# A nanobody against a DUF1508 domain

The binder covered a stretch of β-strands on a DUF1508 domain-containing protein from Sphingomonadales, together with the end of a helix and the acidic loop beyond it. This surface offered a small nonpolar patch, exposed carboxylates and a strand edge available for backbone pairing.

Target sequence: MASNGPVKPFLIQKDDNGNFRLTVRTTRYNSIGYPIVSSKLQDEVFETQSAAKSFARKNFNAEAGEYATK

Starting nanobody: EVQLLESGGGLVQAGDSLRLSCAASGRTSRIAAVGWFRQAPGKEREFVAAIELLFGSTYYADSVKGRFTISRDNAKNTVYLQMNSLKPEDTAIYYCAAILINRPYNLYIEGSYAYWGQGTQVTVSS

This is the structural model for those sequences.
Amino acid sequence: MASNGPVKPFLIQKDDNGNFRLTVRTTRYNSIGYPIVSSKLQDEVFETQSAAKSFARKNFNAEAGEYATK
Amino acid sequence: EVQLLESGGGLVQAGDSLRLSCAASGRTSRIAAVGWFRQAPGKEREFVAAIELLFGSTYYADSVKGRFTISRDNAKNTVYLQMNSLKPEDTAIYYCAAILINRPYNLYIEGSYAYWGQGTQVTVSS
């Protein structure tokens, strides 16, 4: 297991009810130069992964390659 | 693409207040943070303040802490810098700048900011 790059900004994961959720993530450096990841779960609930991606494109101008599932 | 437009600069007396505005247009939903930098004559450009738009967190240079306040109006895609108790040392061109969501950043470092305004002059006379 390796964490060898910054996290992708648009995390799409399935919840306990089988629906998809979108989390927006940013990485900043703290005062000593270490990366800190912050996350904000969006209120919306999606029936499919495609619907979550479409939302991210419309509302955050998400681009290909900017998605993650874990 | 993001465009940033500063306004609100001017000539004021020491002790006065001034509010700068940074209006964003274009693909503003990709902006993760907005920062203010300033450059006095003969000096390097320095960090003043920043706000993380998704989280609301604010950050200040020590020299302005307690006197300057950064805030935002999401409905207008505008970030403000309220500058109180101005001193002659605050005289500079003030630039706003934006960090995009898609990569790690350091709020204090010019290189993290992808888009820059053209600047607005603030002059504080004694």

All structures and binding outcomes here were predicted by computation, and none came from an assay. Numbering runs sequentially along each chain, without an antibody scheme.

In the starting binder, R27 and R30 of CDR1 formed salt bridges with target E63 and E66, respectively, while S29 hydrogen-bonded to target N61. In CDR2, E52 paired with target R28, and L54 and F55 lay across the strands. In CDR3, I101 met target F10 and V24, while P104 and Y105 followed the strand around target T27.

Each step was compared with the reference, the best design up to that point.

## Step 1: I101R

Once I101R was introduced, the binder was predicted to hold the target far more loosely. The isoleucine had rested against target F10 and V24, and the variant could not be placed reliably. A long, charged side chain probably suited this nonpolar patch poorly. The starting design remained the reference.

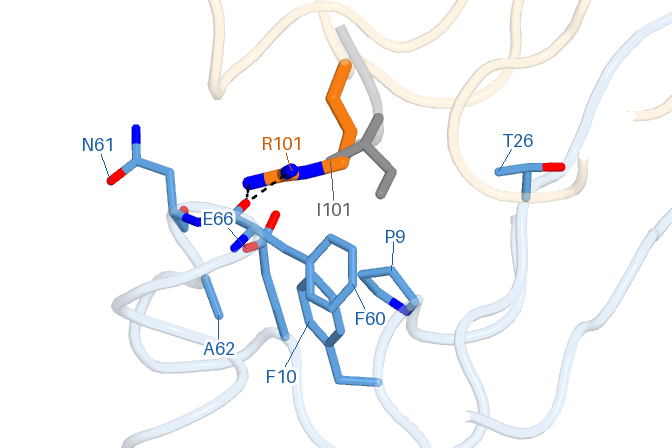
Binder change I101R near target P9, F10 and F60, with the old side chain gray, the new one orange and target residues blue. These views use one predicted model apiece and draw its polar contacts as dashes; the text counts only contacts that most of the models share.

## Step 2: R30K/F55Y/N102G

With R30K/F55Y/N102G, predicted binding went down, and the changes were dropped. Binder R30 had engaged target N61 and E66, F55 had covered target T26 and S38 to K40, and N102 had only grazed the surface. Lysine keeps the charge but offers fewer hydrogen-bond donors, and tyrosine adds a hydroxyl that needs accommodating. Without a dependable model of the complex, no single change could be blamed.

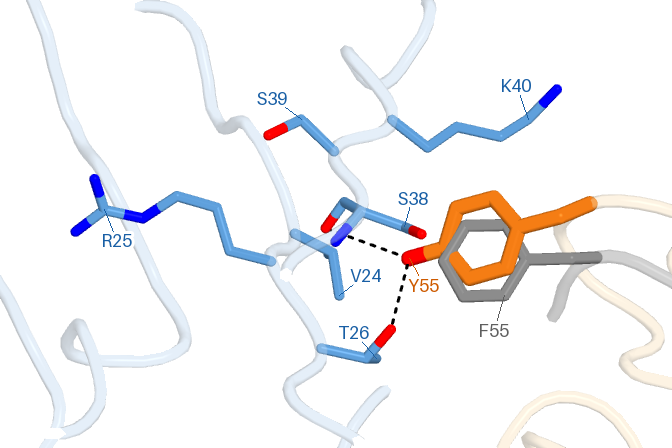
Binder change F55Y beside target T26, S38, S39 and K40.

## Step 3: R30Y/F55K/Y105F

The R30Y/F55K/Y105F variant showed reduced binding in the prediction and was set aside. Its position on the target was uncertain. Tyrosine could not reproduce the salt bridge from binder R30 to target E66, and lysine at 55 would bring a positive charge near target K40. Binder Y105 had lain against target T26 and R28, but the effect of removing its hydroxyl could not be separated from the rest.

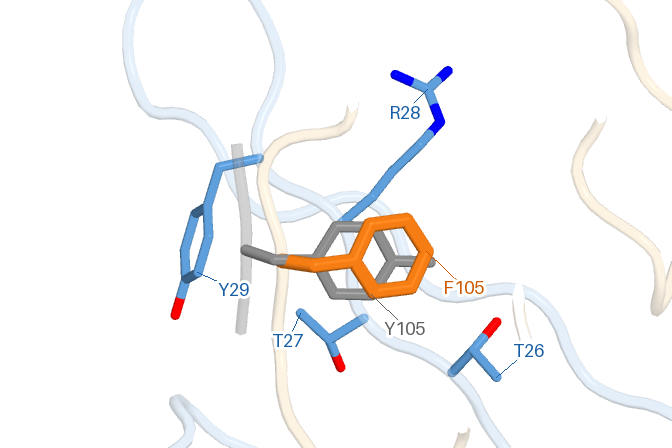
Binder change Y105F along target T26 to Y29.

## Step 4: F55L

As a result of F55L, predicted affinity was gained, and the variant became the reference. The phenylalanine had spanned target T26 and S38 to K40, whereas leucine touched only K40. Its neighbour, binder L54, picked up target S38 and S39 while losing a backbone hydrogen bond to K40, and binder I101 reached target P9. The smaller side chain may have let the surrounding residues settle more favorably.

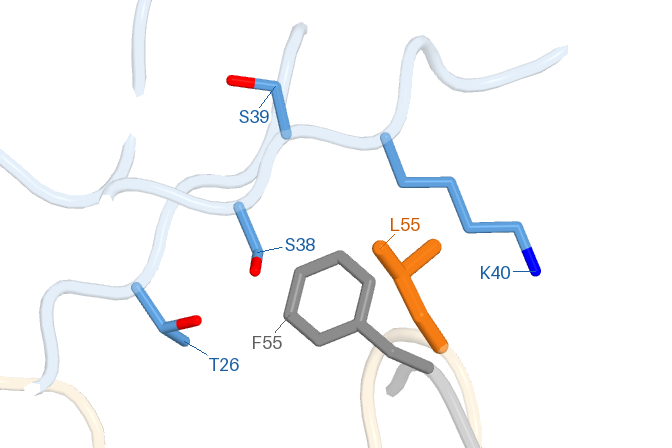
Binder change F55L with target T26, S38, S39 and K40.

## Step 5: R27Y/R30N/I101E/Y105I

The computed binding verdict on R27Y/R30N/I101E/Y105I was much worse, so the reference stood. No reliable complex emerged. The changes removed both binder arginines that had paired with target E63 and E66, put a carboxylate where isoleucine had met target P9 and F10, and took away the ring lying along target T26 to R28. Any of these could have contributed.

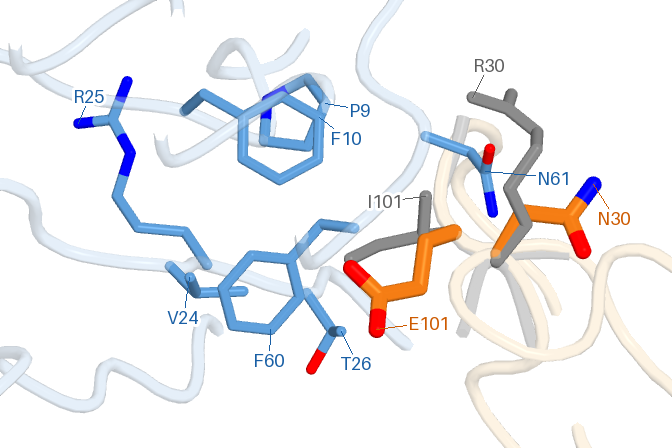
Binder changes I101E and R30N, laid onto the reference pose, near target P9, F10, F60 and N61.

## Step 6: S29G/L53M/Y105F

Once S29G/L53M/Y105F was introduced, the binder was predicted to hold the target far more tightly, and all three changes were carried forward. Binder S29 had touched target F60 and hydrogen-bonded to N61; glycine bonded to N61 through its backbone. Binder F105 kept the tyrosine's contacts with target T26 to R28 and its backbone pairing with T27 and Y29. Position 53 made no lasting contact before or after.

Elsewhere, binder L54 gained target R25, and binder E52 lost its salt bridge to target R28. Glycine may have eased the fit of CDR1, but the contacts did not explain so large a gain or single out its source.

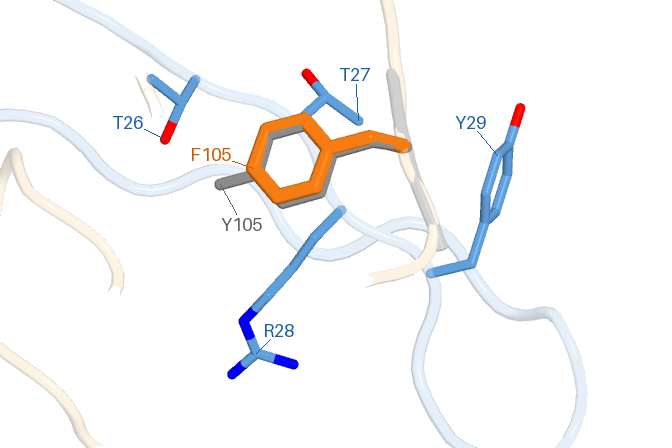
Binder change Y105F against target T26, T27, R28 and Y29.

## Step 7: I101L/N106S/Y108G/E110P

With I101L/N106S/Y108G/E110P, predicted binding went up, giving a new reference. Leucine at 101 stayed against target P9 and F10 but gave up T26. Serine at 106 brushed target Y29 as asparagine had, and positions 108 and 110 still had no consistent partner. A better fit at 101 or an altered CDR3 conformation was plausible, although neither was isolated.

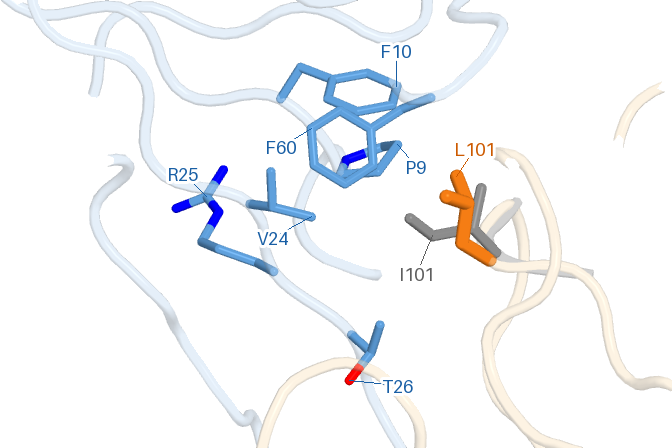
Binder change I101L near target P9, F10 and T26.

## Step 8: G29A/L54F/N102D/P104I

The G29A/L54F/N102D/P104I variant showed sharply reduced binding in the prediction and was discarded. It had no well-defined placement. Binder L54 had fitted among target V24, R25 and S38 to K40, where a ring might have been too bulky. Aspartate at 102 risked repulsion from target E66, while the changes at 29 and 104 altered backbone preferences beside target N61 and Y29, respectively.

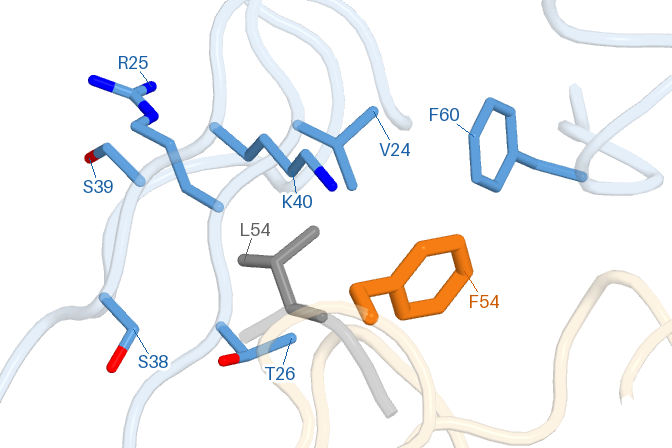
Binder change L54F, laid onto the reference pose, among target V24, R25 and S38 to K40.

## Step 9: G29Y/Y59F/F105M

For G29Y/Y59F/F105M, the computed verdict was much weaker binding, and the reference was retained. The variant could not be positioned with confidence. A large ring replaced the glycine bonded to target N61, binder Y59 lost its hydroxyl beside target R28, and a flexible chain replaced the ring along target T26 to R28. Crowding at 29 and poorer packing at 105 were both possible causes.

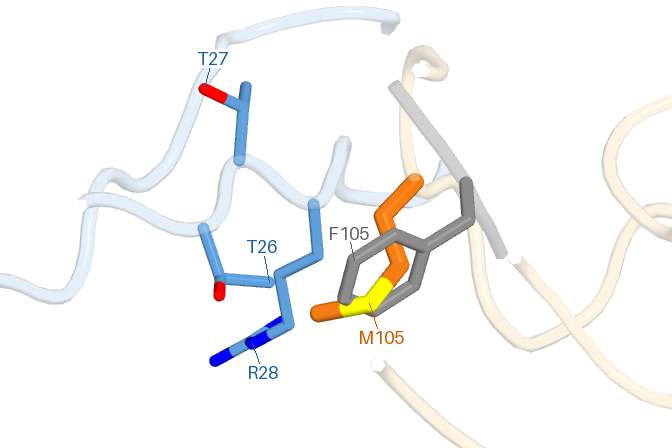
Binder change F105M beside target T26, T27 and R28.

## Step 10: L101F

Once L101F was introduced, the binder was expected to hold the target far more loosely, so leucine was kept. Phenylalanine preserved the contacts with target P9 and F10 and added T26 and F60, which by itself did not explain the loss. The rigid ring may have been too large for a site that accepted leucine and isoleucine: touching more residues need not mean fitting better.

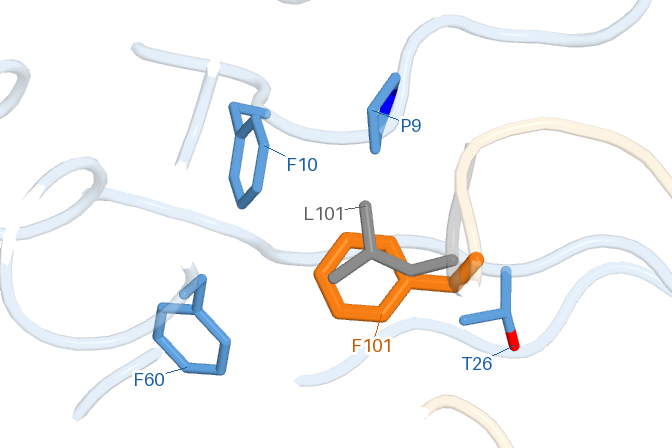
Binder change L101F among target P9, F10, T26 and F60.

## Step 11: F105K

With F105K, predicted binding fell steeply, and the change was rejected. Lysine preserved the backbone hydrogen bonds to target T27 and Y29 and still leaned on R28, but the packing against T26 and T27 disappeared. A new hydrogen bond from binder N102 to target E66 did not compensate. Backbone pairing apparently needed support from the ring, and a positive charge beside target R28 may have added a penalty.

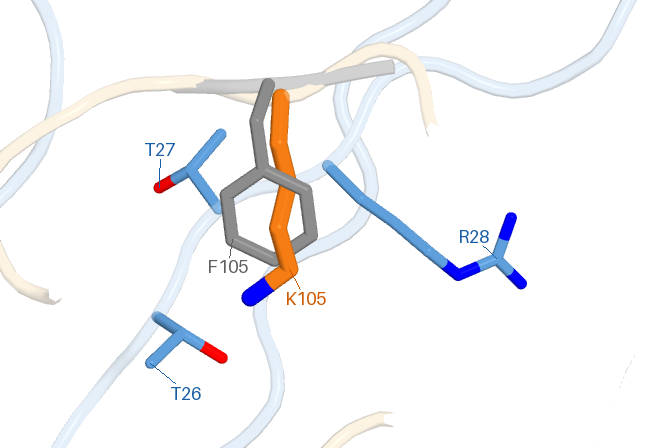
Binder change F105K with target T26, T27 and R28.

## Step 12: G29F/L101G/S106D

The G29F/L101G/S106D variant showed greatly reduced binding in the prediction and was not kept. No trustworthy arrangement was found. Glycine at 101 left no side chain to cover target P9 and F10, and phenylalanine at 29 may have obstructed the backbone's approach to target N61. Binder S106 had only skimmed target Y29, giving little clue to the aspartate's role.

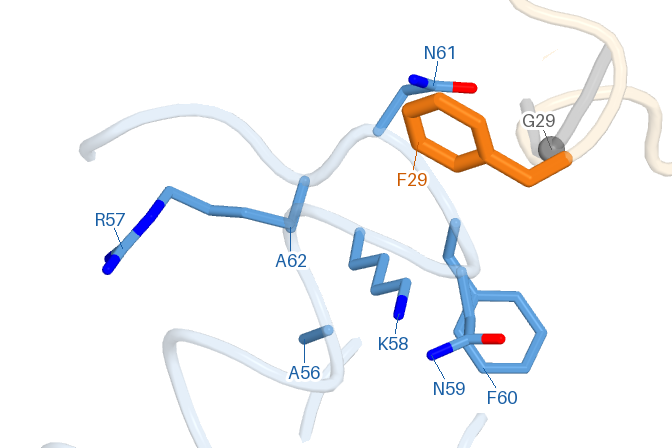
Binder change G29F, laid onto the reference pose, near target N59, F60 and N61.

## Step 13: G29Q/R30N/Y59R/L101V

As a result of G29Q/R30N/Y59R/L101V, much predicted affinity was lost, and the reference stayed. The binding geometry was unresolved, but each change carried a plausible cost. Asparagine could not replace the salt bridges from binder R30 to target E63 and E66, and arginine at 59 would face target R28. Glutamine added bulk near target N61, while valine shortened the reach toward target P9 and F10.

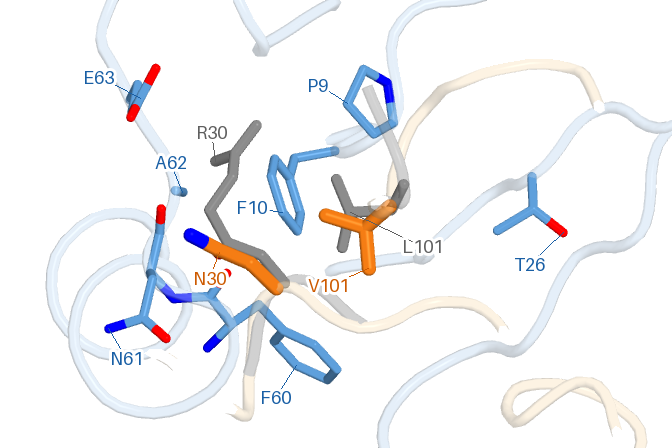
Binder changes R30N and L101V, laid onto the reference pose, near target P9, F10, N61 and E63.

## Step 14: L55F/S106N/G108Y/P110E

The computed binding verdict on L55F/S106N/G108Y/P110E was roughly steady, and the reference was left in place. All four changes restored starting residues. Binder L55 had by now touched only target S38, whereas F55 again covered T26 and S38 to K40. Binder L54 traded target R25, S38 and S39 for F60 and a backbone hydrogen bond to K40. The three restored CDR3 residues made no persistent contact.

This hinted that I101L had mattered most in step 7 and that the advantage of leucine at 55 depended on context, although opposing effects could have cancelled.

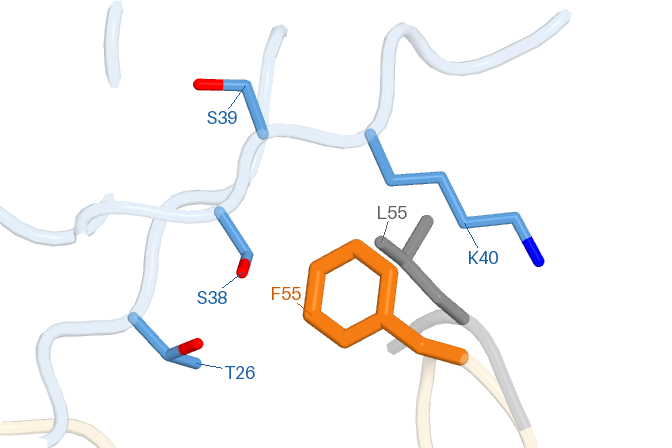
Binder change L55F beside target T26, S38, S39 and K40.

## Step 15: P104L

Once P104L was introduced, the binder was predicted to hold the target more loosely, so proline stayed. Leucine kept target T27 and Y29 but exchanged P6 for R28. Binder N102 gained a hydrogen bond to target E66 and binder L107 reached target R28, while binder L101 lost target P9. Proline probably helped both by meeting target P6 and by restraining the loop next to the backbone pairing.

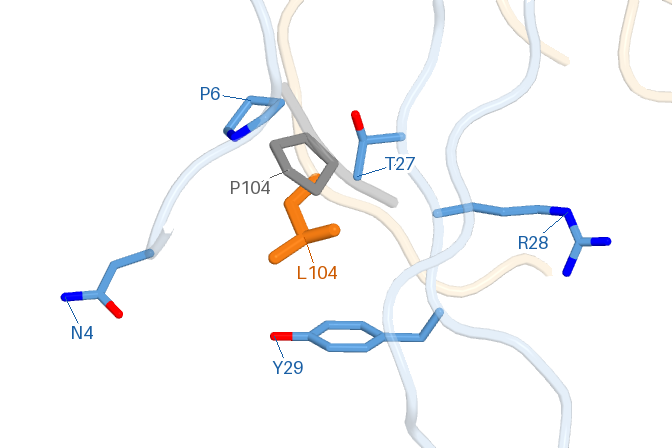
Binder change P104L near target P6, T27, R28 and Y29.

## Step 16: T28Y/A32S/L54R

With T28Y/A32S/L54R, predicted binding dropped sharply, and the reference was unchanged. Binder L54 had occupied the strands at target V24, R25 and S38 to K40. Arginine instead lay against target F10, hydrogen-bonded to the backbone of F60 and N61, and paired with E66.

The binder shifted: its E52 met target T26, its L55 met target V24 and T26, and its R27 lost target N61 and E63. Positions 28 and 32 lost their faint contacts. The new arginine may have drawn the binder out of register, although it was not tested alone.

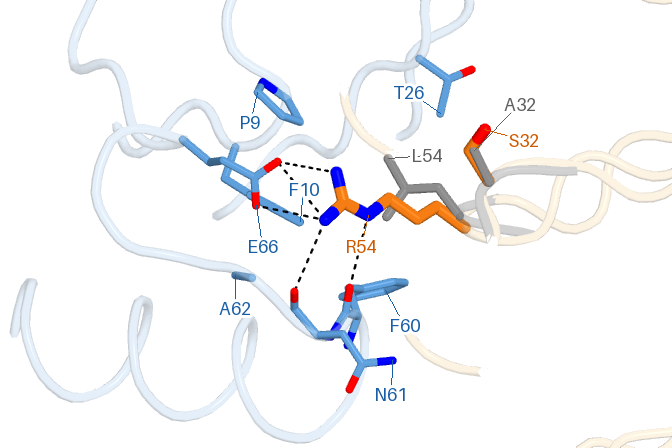
Binder changes L54R and A32S, with the old binder laid onto the new pose, near target F10, F60, N61 and E66.

## The resulting design and the target's preferences

The best design arose in step 7 and carried S29G/L53M/F55L/I101L/Y105F/N106S/Y108G/E110P. It was predicted to bind far better than the starting nanobody, and its interface was modelled with confidence.

Final nanobody: EVQLLESGGGLVQAGDSLRLSCAASGRTGRIAAVGWFRQAPGKEREFVAAIEMLLGSTYYADSVKGRFTISRDNAKNTVYLQMNSLKPEDTAIYYCAAILLNRPFSLGIPGSYAYWGQGTQVTVSS

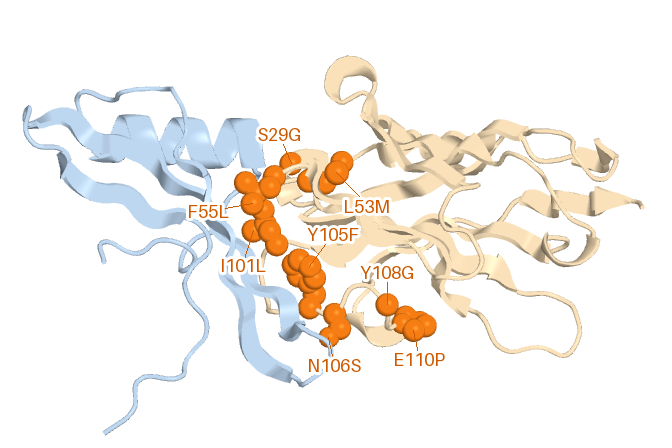
The whole final complex, with the target pale blue, the binder pale orange and side chains that differ from the start as orange spheres.

At the target's N61, E63 and E66, the predictions favored designs with arginines at binder positions 27 and 30 and glycine at 29, although these positions were only changed in combinations. Across the strands, they favored leucine at binder 54, with leucine or, depending on context, phenylalanine at 55. Binder Y59 rested against target R28.

CDR3 gave the clearest evidence. The predictions favored a medium-sized aliphatic side chain at 101 against target P9 and F10, proline at 104, and an aromatic ring at 105, phenylalanine in the best design, supporting the backbone pairing with target T27 and Y29.

They argued against arginine or phenylalanine at 101, leucine at 104 and lysine at 105. Less directly, they disfavored bulk at 29, loss of the CDR1 arginines, and large or charged residues at 54. Added contacts, even a salt bridge, did not ensure stronger predicted binding when the fit at these positions was disturbed.